A histidine on a loop stands out in this binding site, most of which is helical. It belongs to the target, a putative metal-binding domain-containing protein from Oxalobacteraceae, and the binder was a nanobody of 118 residues. All structures and binding effects described here were computed, not measured in a laboratory.

Target sequence: MMLRKLSSALAAIFARSAAANPKIACFHCGERVRQKRVVQVVFDGVCRDVCCHGCAAILSTVEQLGQSKQYLAQKQQLD

Starting nanobody: QVQLVQSGGGLVQAGGSLRLSCAASVRISSLLRMGWYRQAPGKQRELVADILSNGFLLYADSGKGRFTISRDNAKNTVYLQMNRLKPEDTAVYYCHADYGRRGSEEAWGQGTQVTVSS

In silico complex, binder last:
């Protein structure tokens, strides 16, 4: 039925609109920011989203000191 | 402007201990990180220990296992406990904080001499 397909298409449009710029939690500090405002940094081989250049620099320092695995272990324990 | 005021330091014999303190003019829980650097004569300034905004503790290899960084948020103070000191730990020690989320906004303490005699 045409009405069923139209209703499903509207729901999909609303879902896509709601996800267009979602808030996500900073990988380091947990502050929620809009996705288009995130700063990206590679940490332990994975691209991580953080809230600011300060948090990106912090993660880079952890990795330069060779402590990325320790950092991840502590973070997983808190989750 | 964040101000950092250091205390502690001085002369100690090898194997001894010292405790450095650094008081901040703002809540240290609002800082991105706060910690300690040191600079020996003729060398570049190097990180010693750092406390990150999420509470994770970083230690450089030079003092790992001998140095402990801690903080007291109520007193806005960070401490560096240095145990089993060696002559090669002789340096000027600087407290440092980074508080700029948009750029390089940082503060340095005045520095304190630590001298370890053999």
């Amino acid at each position: 039925m045409m009405l069923r397909k139209l209703s499903s298409a509207l729901a999909a449009i609303f879902a896509r609109s709601a996800a267009a710029n979602p808030k996500i939690a900073c990988f380091h500090c947990g502050e929620r920011v809009r996705q288009k405002r995130v700063v990206q940094v590679v940490f332990d081989g994975v691209c991580r989203d953080v809230c600011c250049h300060g948090c990106a620099a912090i993660l880079s320092t952890v990795e330069q000191l060779g402590q990325s695995k320790q950092y991840l272990a502590q973070k997983q324990q808190l989750d | 402007q964040v101000q950092l005021v250091q205390s502690g330091g001085g002369l100690v014999q090898a194997g001894g201990s010292l405790r450095l303190s650094c008081a901040a003019s703002v809540r240290i829980s609002s800082l991105l990180r706060m910690g300690w650097y040191r600079q020996a004569p003729g060398k570049q300034r190097e990180l010693v220990a750092d406390i990150l905004s999420n509470g994770f503790l970083l230690y450089a290899d030079s003092g790992k296992g001998r140095f402990t960084i801690s903080r007291d948020n109520a007193k806005n103070t960070v401490y560096l406990q240095m145990n089993r000191l060696k002559p090669e730990d002789t340096a000027v020690y600087y407290c440092h904080a980074d508080y700029g989320r948009r750029g390089s906004e940082e503060a340095w303490g005045q520095g304190t001499q630590v001298t370890v005699s053999s």

Numbering is sequential along each chain, without an antibody scheme. Initially, the nanobody's CDR2 loop met the target's loop histidine, His28, and the helical surface from Ile58 to Gln74, with further contacts from CDR1 and CDR3. Every substitution was made in the nanobody, and each mutant was compared with the best so far, called the working design.

## Mutant 1: N54G

N54G removed a CDR2 asparagine that lay against target His28 and hydrogen-bonded to both it and Tyr71. With glycine in place, the nanobody was predicted to bind about as before. Binder Ser53 gained a backbone hydrogen bond to His28 and binder Phe56 settled against the same ring, which may have offset the loss. The starting sequence remained the working design.

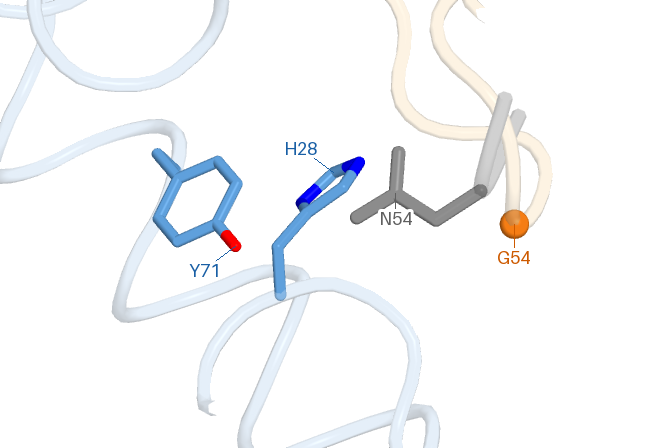
N54G beside target His28 and Tyr71, with the old side chain in gray, the new residue in orange and target residues in blue. Throughout, dashed lines are the polar contacts of just the one model drawn; a bond that most other predictions lack is treated as absent in the text.

## Mutant 2: N54S/L58K

This mutant shortened Asn54 to serine and put lysine in place of Leu58, which rested on target Val62, Leu65 and Gln67. The pair left the predicted hold on the target far looser. No reliable binding arrangement emerged. A charge on that largely nonpolar patch would plausibly be costly, although the serine may have contributed.

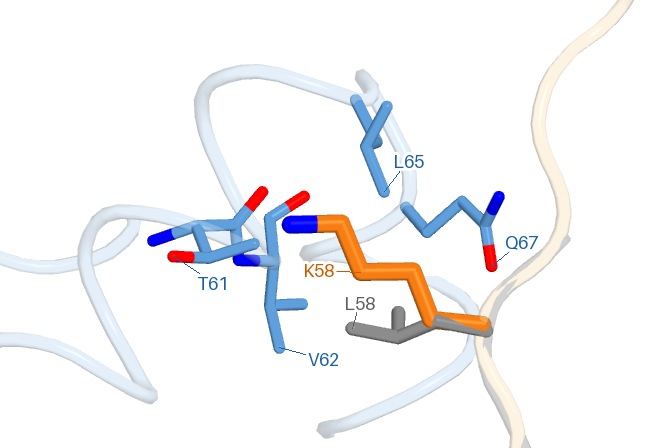
L58K near target Thr61, Val62, Leu65 and Gln67, with the mutant overlaid on the earlier pose.

## Mutant 3: L58Q/Y59F

Here Leu58 became a polar glutamine, and Tyr59, whose backbone hydrogen-bonded to target Gln67, lost its hydroxyl. With both applied, predicted binding was greatly reduced. The complex could not be modelled confidently. Because phenylalanine retains the backbone groups, the loss of leucine was the likelier cause, though it was not isolated.

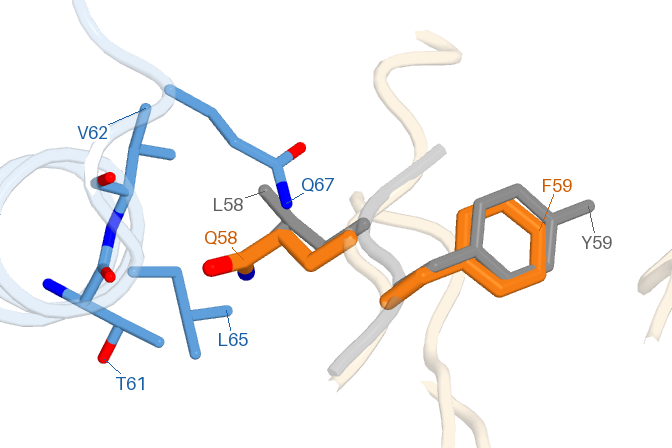
L58Q/Y59F near target Thr61, Val62, Leu65 and Gln67, superimposed on the earlier pose.

## Mutant 4: N54G/R102Y

Removal of the Asn54 side chain from target His28 and Tyr71 was paired with tyrosine at CDR3 position 102, where arginine had no steady contact. The combination neither clearly helped nor hurt computed binding. Tyr102 lay against target His53, but the nanobody shifted, and its Leu52 and Leu58 lost contact with His28 and Leu65, respectively. Gains and losses perhaps cancelled, and the working design stood.

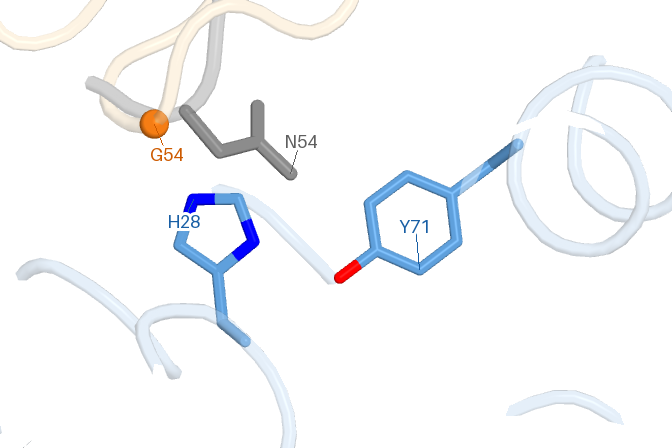
The N54G substitution of this mutant, beside target His28 and Tyr71.

## Mutant 5: L52K/N54T

Lysine replaced Leu52, which touched target His28 and Ile58, while threonine replaced the hydrogen-bonding Asn54. Together they probably impaired binding, according to the prediction. The nanobody's placement became uncertain. Burying a charge against Ile58 or crowding His28 with a branched side chain could each have been responsible.

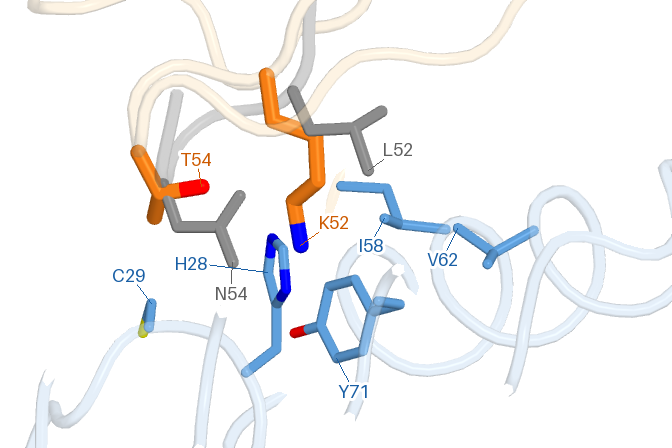
L52K/N54T laid onto the earlier pose, with target His28, Cys29, Ile58, Val62 and Tyr71.

## Mutant 6: L32W/R33Y

Two CDR1 residues became aromatic: Leu32, which lay on target Gly54, and Arg33, which touched Ile58 and hydrogen-bonded to Thr61. The resulting nanobody was expected to bind much more loosely. It found no dependable orientation. A glycine lets a partner approach a helix closely, so the bulky rings may not have fitted there.

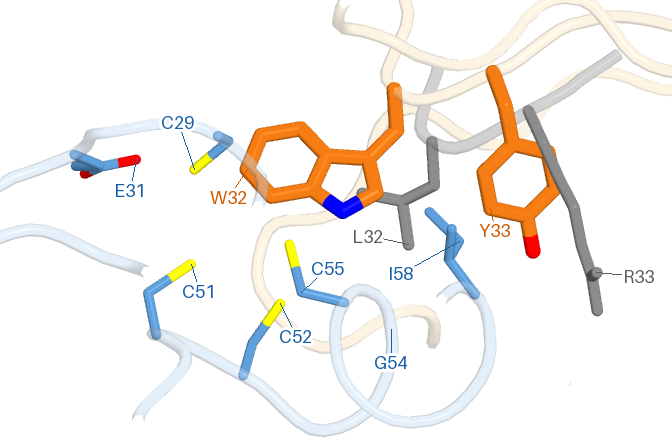
L32W/R33Y with target Cys29, Glu31, Cys51, Cys52, Gly54, Cys55 and Ile58.

## Mutant 7: G55Q/R101N

Glutamine replaced Gly55, which only grazed target Gln74, and asparagine replaced Arg101, which rested on Cys52. These substitutions left the modelled hold roughly as it was. Gln55 remained peripheral, Asn101 had no lasting contact, and binder Asn54 lost its hydrogen bond to His28. Neither substituted position appeared to contribute much through its side chain, and the pair was not kept.

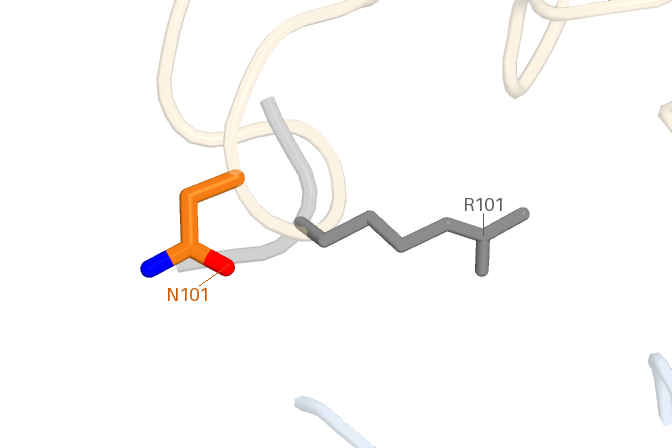
R101N with the old binder laid onto the new pose, where no target residue is close enough to be drawn.

## Mutant 8: N54H

N54H exchanged the amide that bridged target His28 and Tyr71 for an imidazole ring. With it applied, binding was predicted to fall sharply. No trustworthy complex was obtained. Since glycine had been tolerated, the trouble was probably the ring's size or geometry rather than the missing amide.

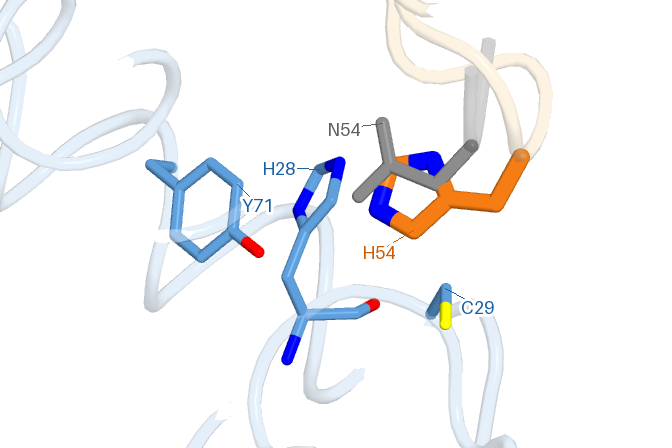
N54H among target His28, Cys29 and Tyr71.

## Mutant 9: N54G/D98G

Glycines replaced both Asn54, the partner of target His28 and Tyr71, and Asp98, a CDR3 residue without steady target contact. In the computed comparison the pair helped binding, and it became the working design. Neither glycine held a contact, but binder Leu32 reached Ile58, while Ser53 and Phe56 again made their extra contacts with His28. N54G alone had changed little, which pointed to D98G, at least in this combination. Its effect was presumably indirect, and the contacts did not explain it.

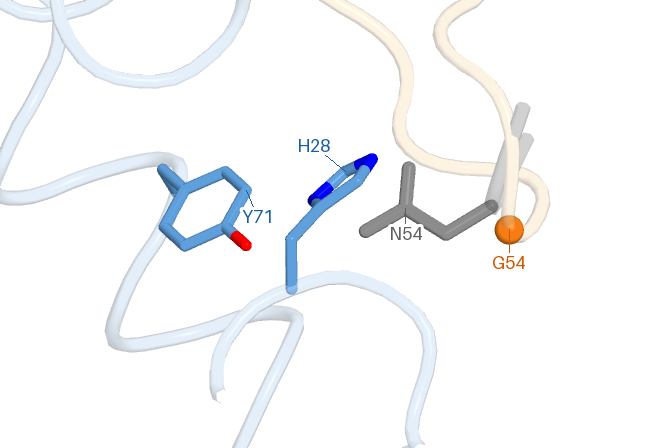
Position 54 in the N54G/D98G mutant, with target His28 and Tyr71.

## Mutant 10: R102Y

R102Y was next made in the new working design, whose Arg102 merely brushed target His53 and Ala57. The substitution probably improved binding, as modelled, and was carried forward. Tyr102 sat against His53, where a flat ring plausibly offered a better surface than a flexible, charged chain. The same contact had brought no clear gain in mutant 4, which still had Asp98, so its value seemed to depend on context.

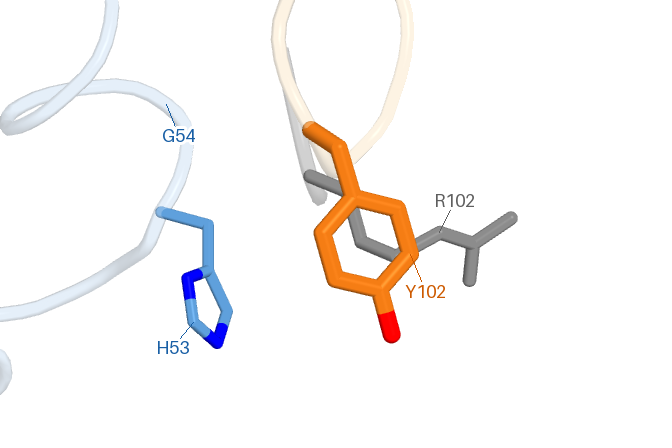
R102Y beside target His53 and Gly54.

## Mutant 11: S53I

Isoleucine replaced Ser53, which hydrogen-bonded to target His28 through both side chain and backbone. This mutant was predicted to bind far more loosely. Ile53 pressed against His28 and Cys29 without those bonds, and the nanobody moved, losing the contacts of its Leu32 with Ile58, Arg33 with Thr61 and Leu47 with Leu65. New nonpolar contacts apparently could not replace a small polar anchor.

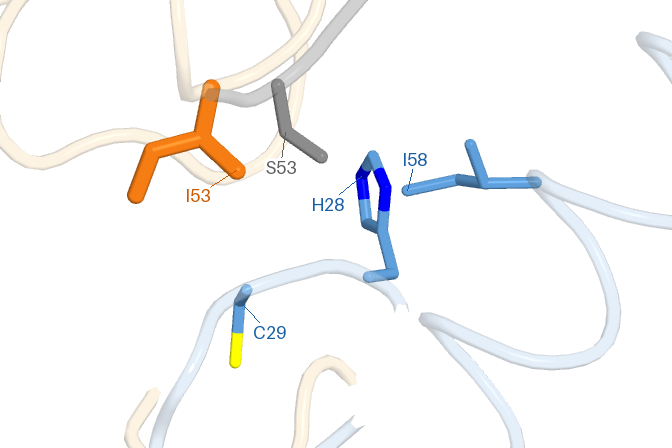
S53I against target His28, Cys29 and Ile58.

## Mutant 12: L52E/S53T

Leu52, now lying on target Ile58 and Tyr71, became glutamate, and the His28 partner Ser53 became threonine. The computed hold was much looser. The model gave no credible docking. Threonine kept a hydroxyl, making a buried carboxylate the more obvious suspect, though the added methyl group might also have interfered.

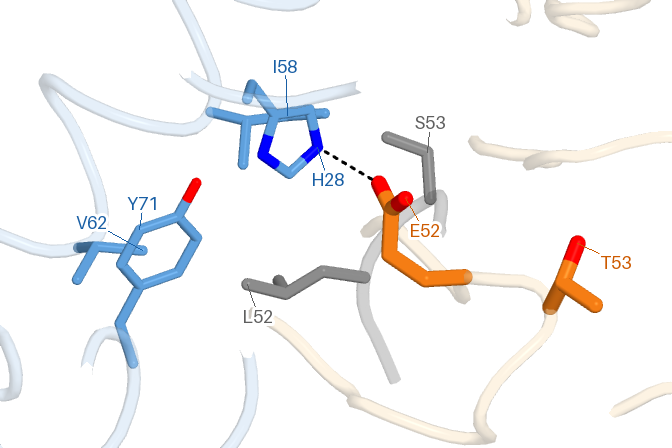
L52E/S53T superimposed on the earlier pose, with target His28, Ile58, Val62 and Tyr71.

## Mutant 13: G54N/L57N

Asparagine returned to position 54, where glycine had no steady contact, and also replaced Leu57, whose backbone hydrogen-bonded to target Gln74. With both applied, expected binding was strongly reduced. Asn54 regained His28 contact and its bond to Tyr71, but the nanobody shifted and the bond from position 57 to Gln74 disappeared. A small polar side chain at 57 may have supported this stretch of CDR2 poorly.

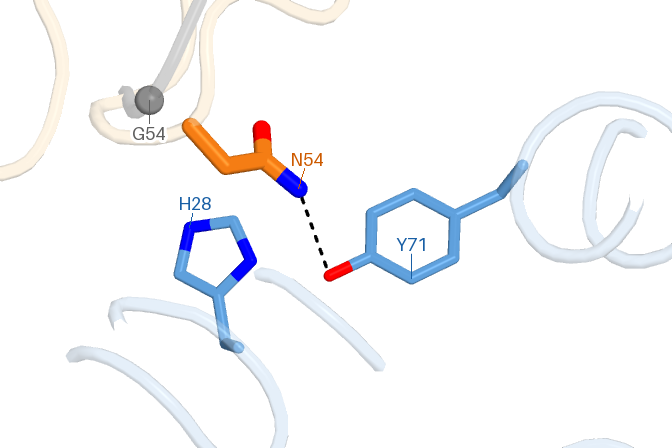
G54N next to target His28 and Tyr71.

## Mutant 14: G54N/L57Y

The same return to Asn54 was combined with tyrosine in place of Leu57, the backbone partner of target Gln74. This pair helped predicted binding and became the working design. Tyr57 kept the backbone bond and also lay against Gln74, while Asn54 hydrogen-bonded to Tyr71 and to the side chain and backbone of His28. Only position 57 differed from mutant 13, so tyrosine suited it far better than asparagine, perhaps by steadying the loop. How the gain over the previous working design divided between the two substitutions remained unknown.

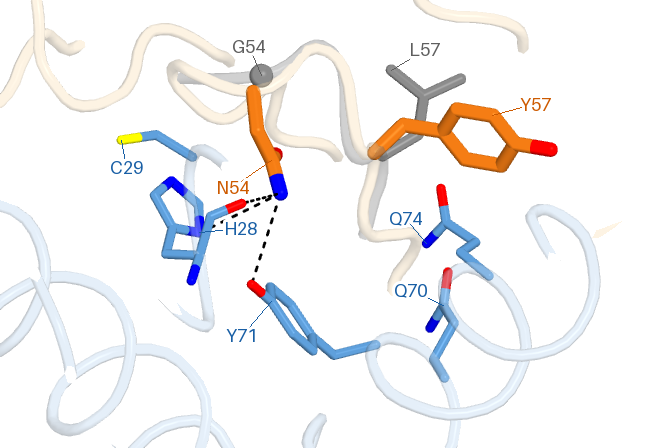
G54N/L57Y with target His28, Cys29, Gln70, Tyr71 and Gln74.

## Mutant 15: L32Y/G103W

Tyrosine replaced Leu32, which covered target Gly54 and Ile58, and tryptophan replaced Gly103, which scarcely reached Ala57. The model indicated that the pair probably impaired binding severely. Tyr32 kept the leucine's partners and Trp103 found none, while binder Arg33 left Thr61 and binder Arg101 lost a backbone hydrogen bond to target Gly54. Either ring could have disturbed the fit along this helix.

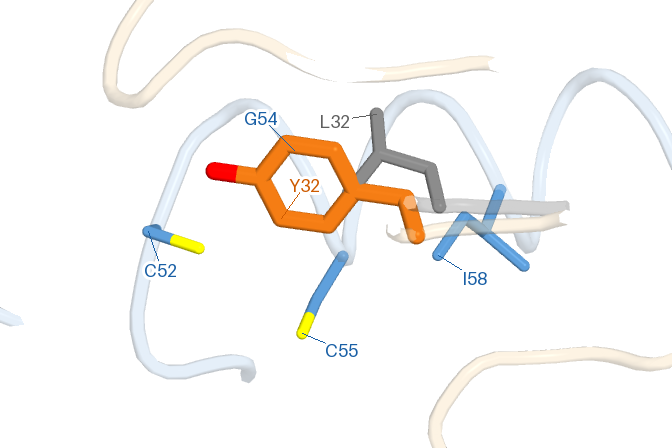
L32Y near target Cys52, Gly54, Cys55 and Ile58.

## Mutant 16: L52I

L52I moved the branch point of a side chain that touched target His28, Ile58 and Tyr71. With isoleucine there, the nanobody was expected to bind much more loosely. Ile52 retained only Ile58, and the binder shifted, its Asn54 losing the bond to the His28 backbone and its CDR1 losing contacts with Ile58 and Thr61. Shape evidently mattered here as well as hydrophobicity.

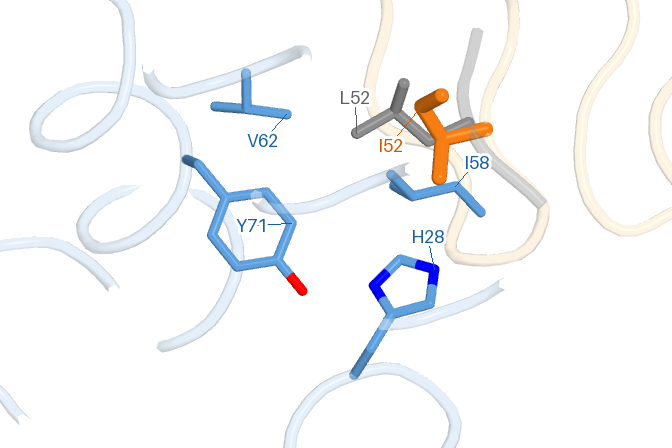
L52I among target His28, Ile58, Val62 and Tyr71.

## The resulting design

The best design was mutant 14, which carried L57Y/D98G/R102Y relative to the start, with Asn54 restored. It was predicted to bind far better than the starting nanobody, and its interface was modelled with confidence.

Final nanobody: QVQLVQSGGGLVQAGGSLRLSCAASVRISSLLRMGWYRQAPGKQRELVADILSNGFYLYADSGKGRFTISRDNAKNTVYLQMNRLKPEDTAVYYCHAGYGRYGSEEAWGQGTQVTVSS

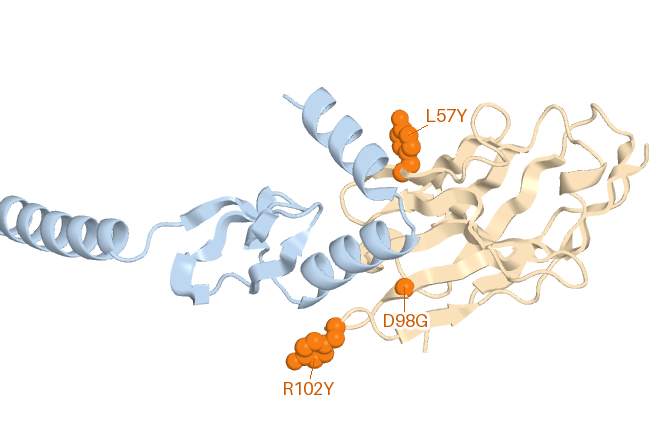
The whole final complex, with the target in pale blue, the binder in pale orange and side chains that differ from the start as orange spheres.

## What the target wants

The predictions favored an interface carried mainly by CDR2. Target His28 suited small polar partners: serine at binder position 53 and asparagine at 54, although glycine was tolerated at 54. Leucine at 52 fitted among His28, Ile58 and Tyr71, and leucine at 58 covered Val62 and Gln67. Binder Phe56, never varied, lay along Tyr71, Gln74, Lys75 and Leu78. Around this core, the models favored tyrosine at 57 against Gln74 and at 102 against His53, together with glycine at 98. Binder Leu32 and Arg33 met target Gly54, Ile58 and Thr61.

The predictions argued against isoleucine at 52 or 53, histidine at 54 and asparagine at 57. Charges at 52, polar or charged residues at 58 and large rings at 32 also appeared best avoided, although each was tried only alongside another substitution.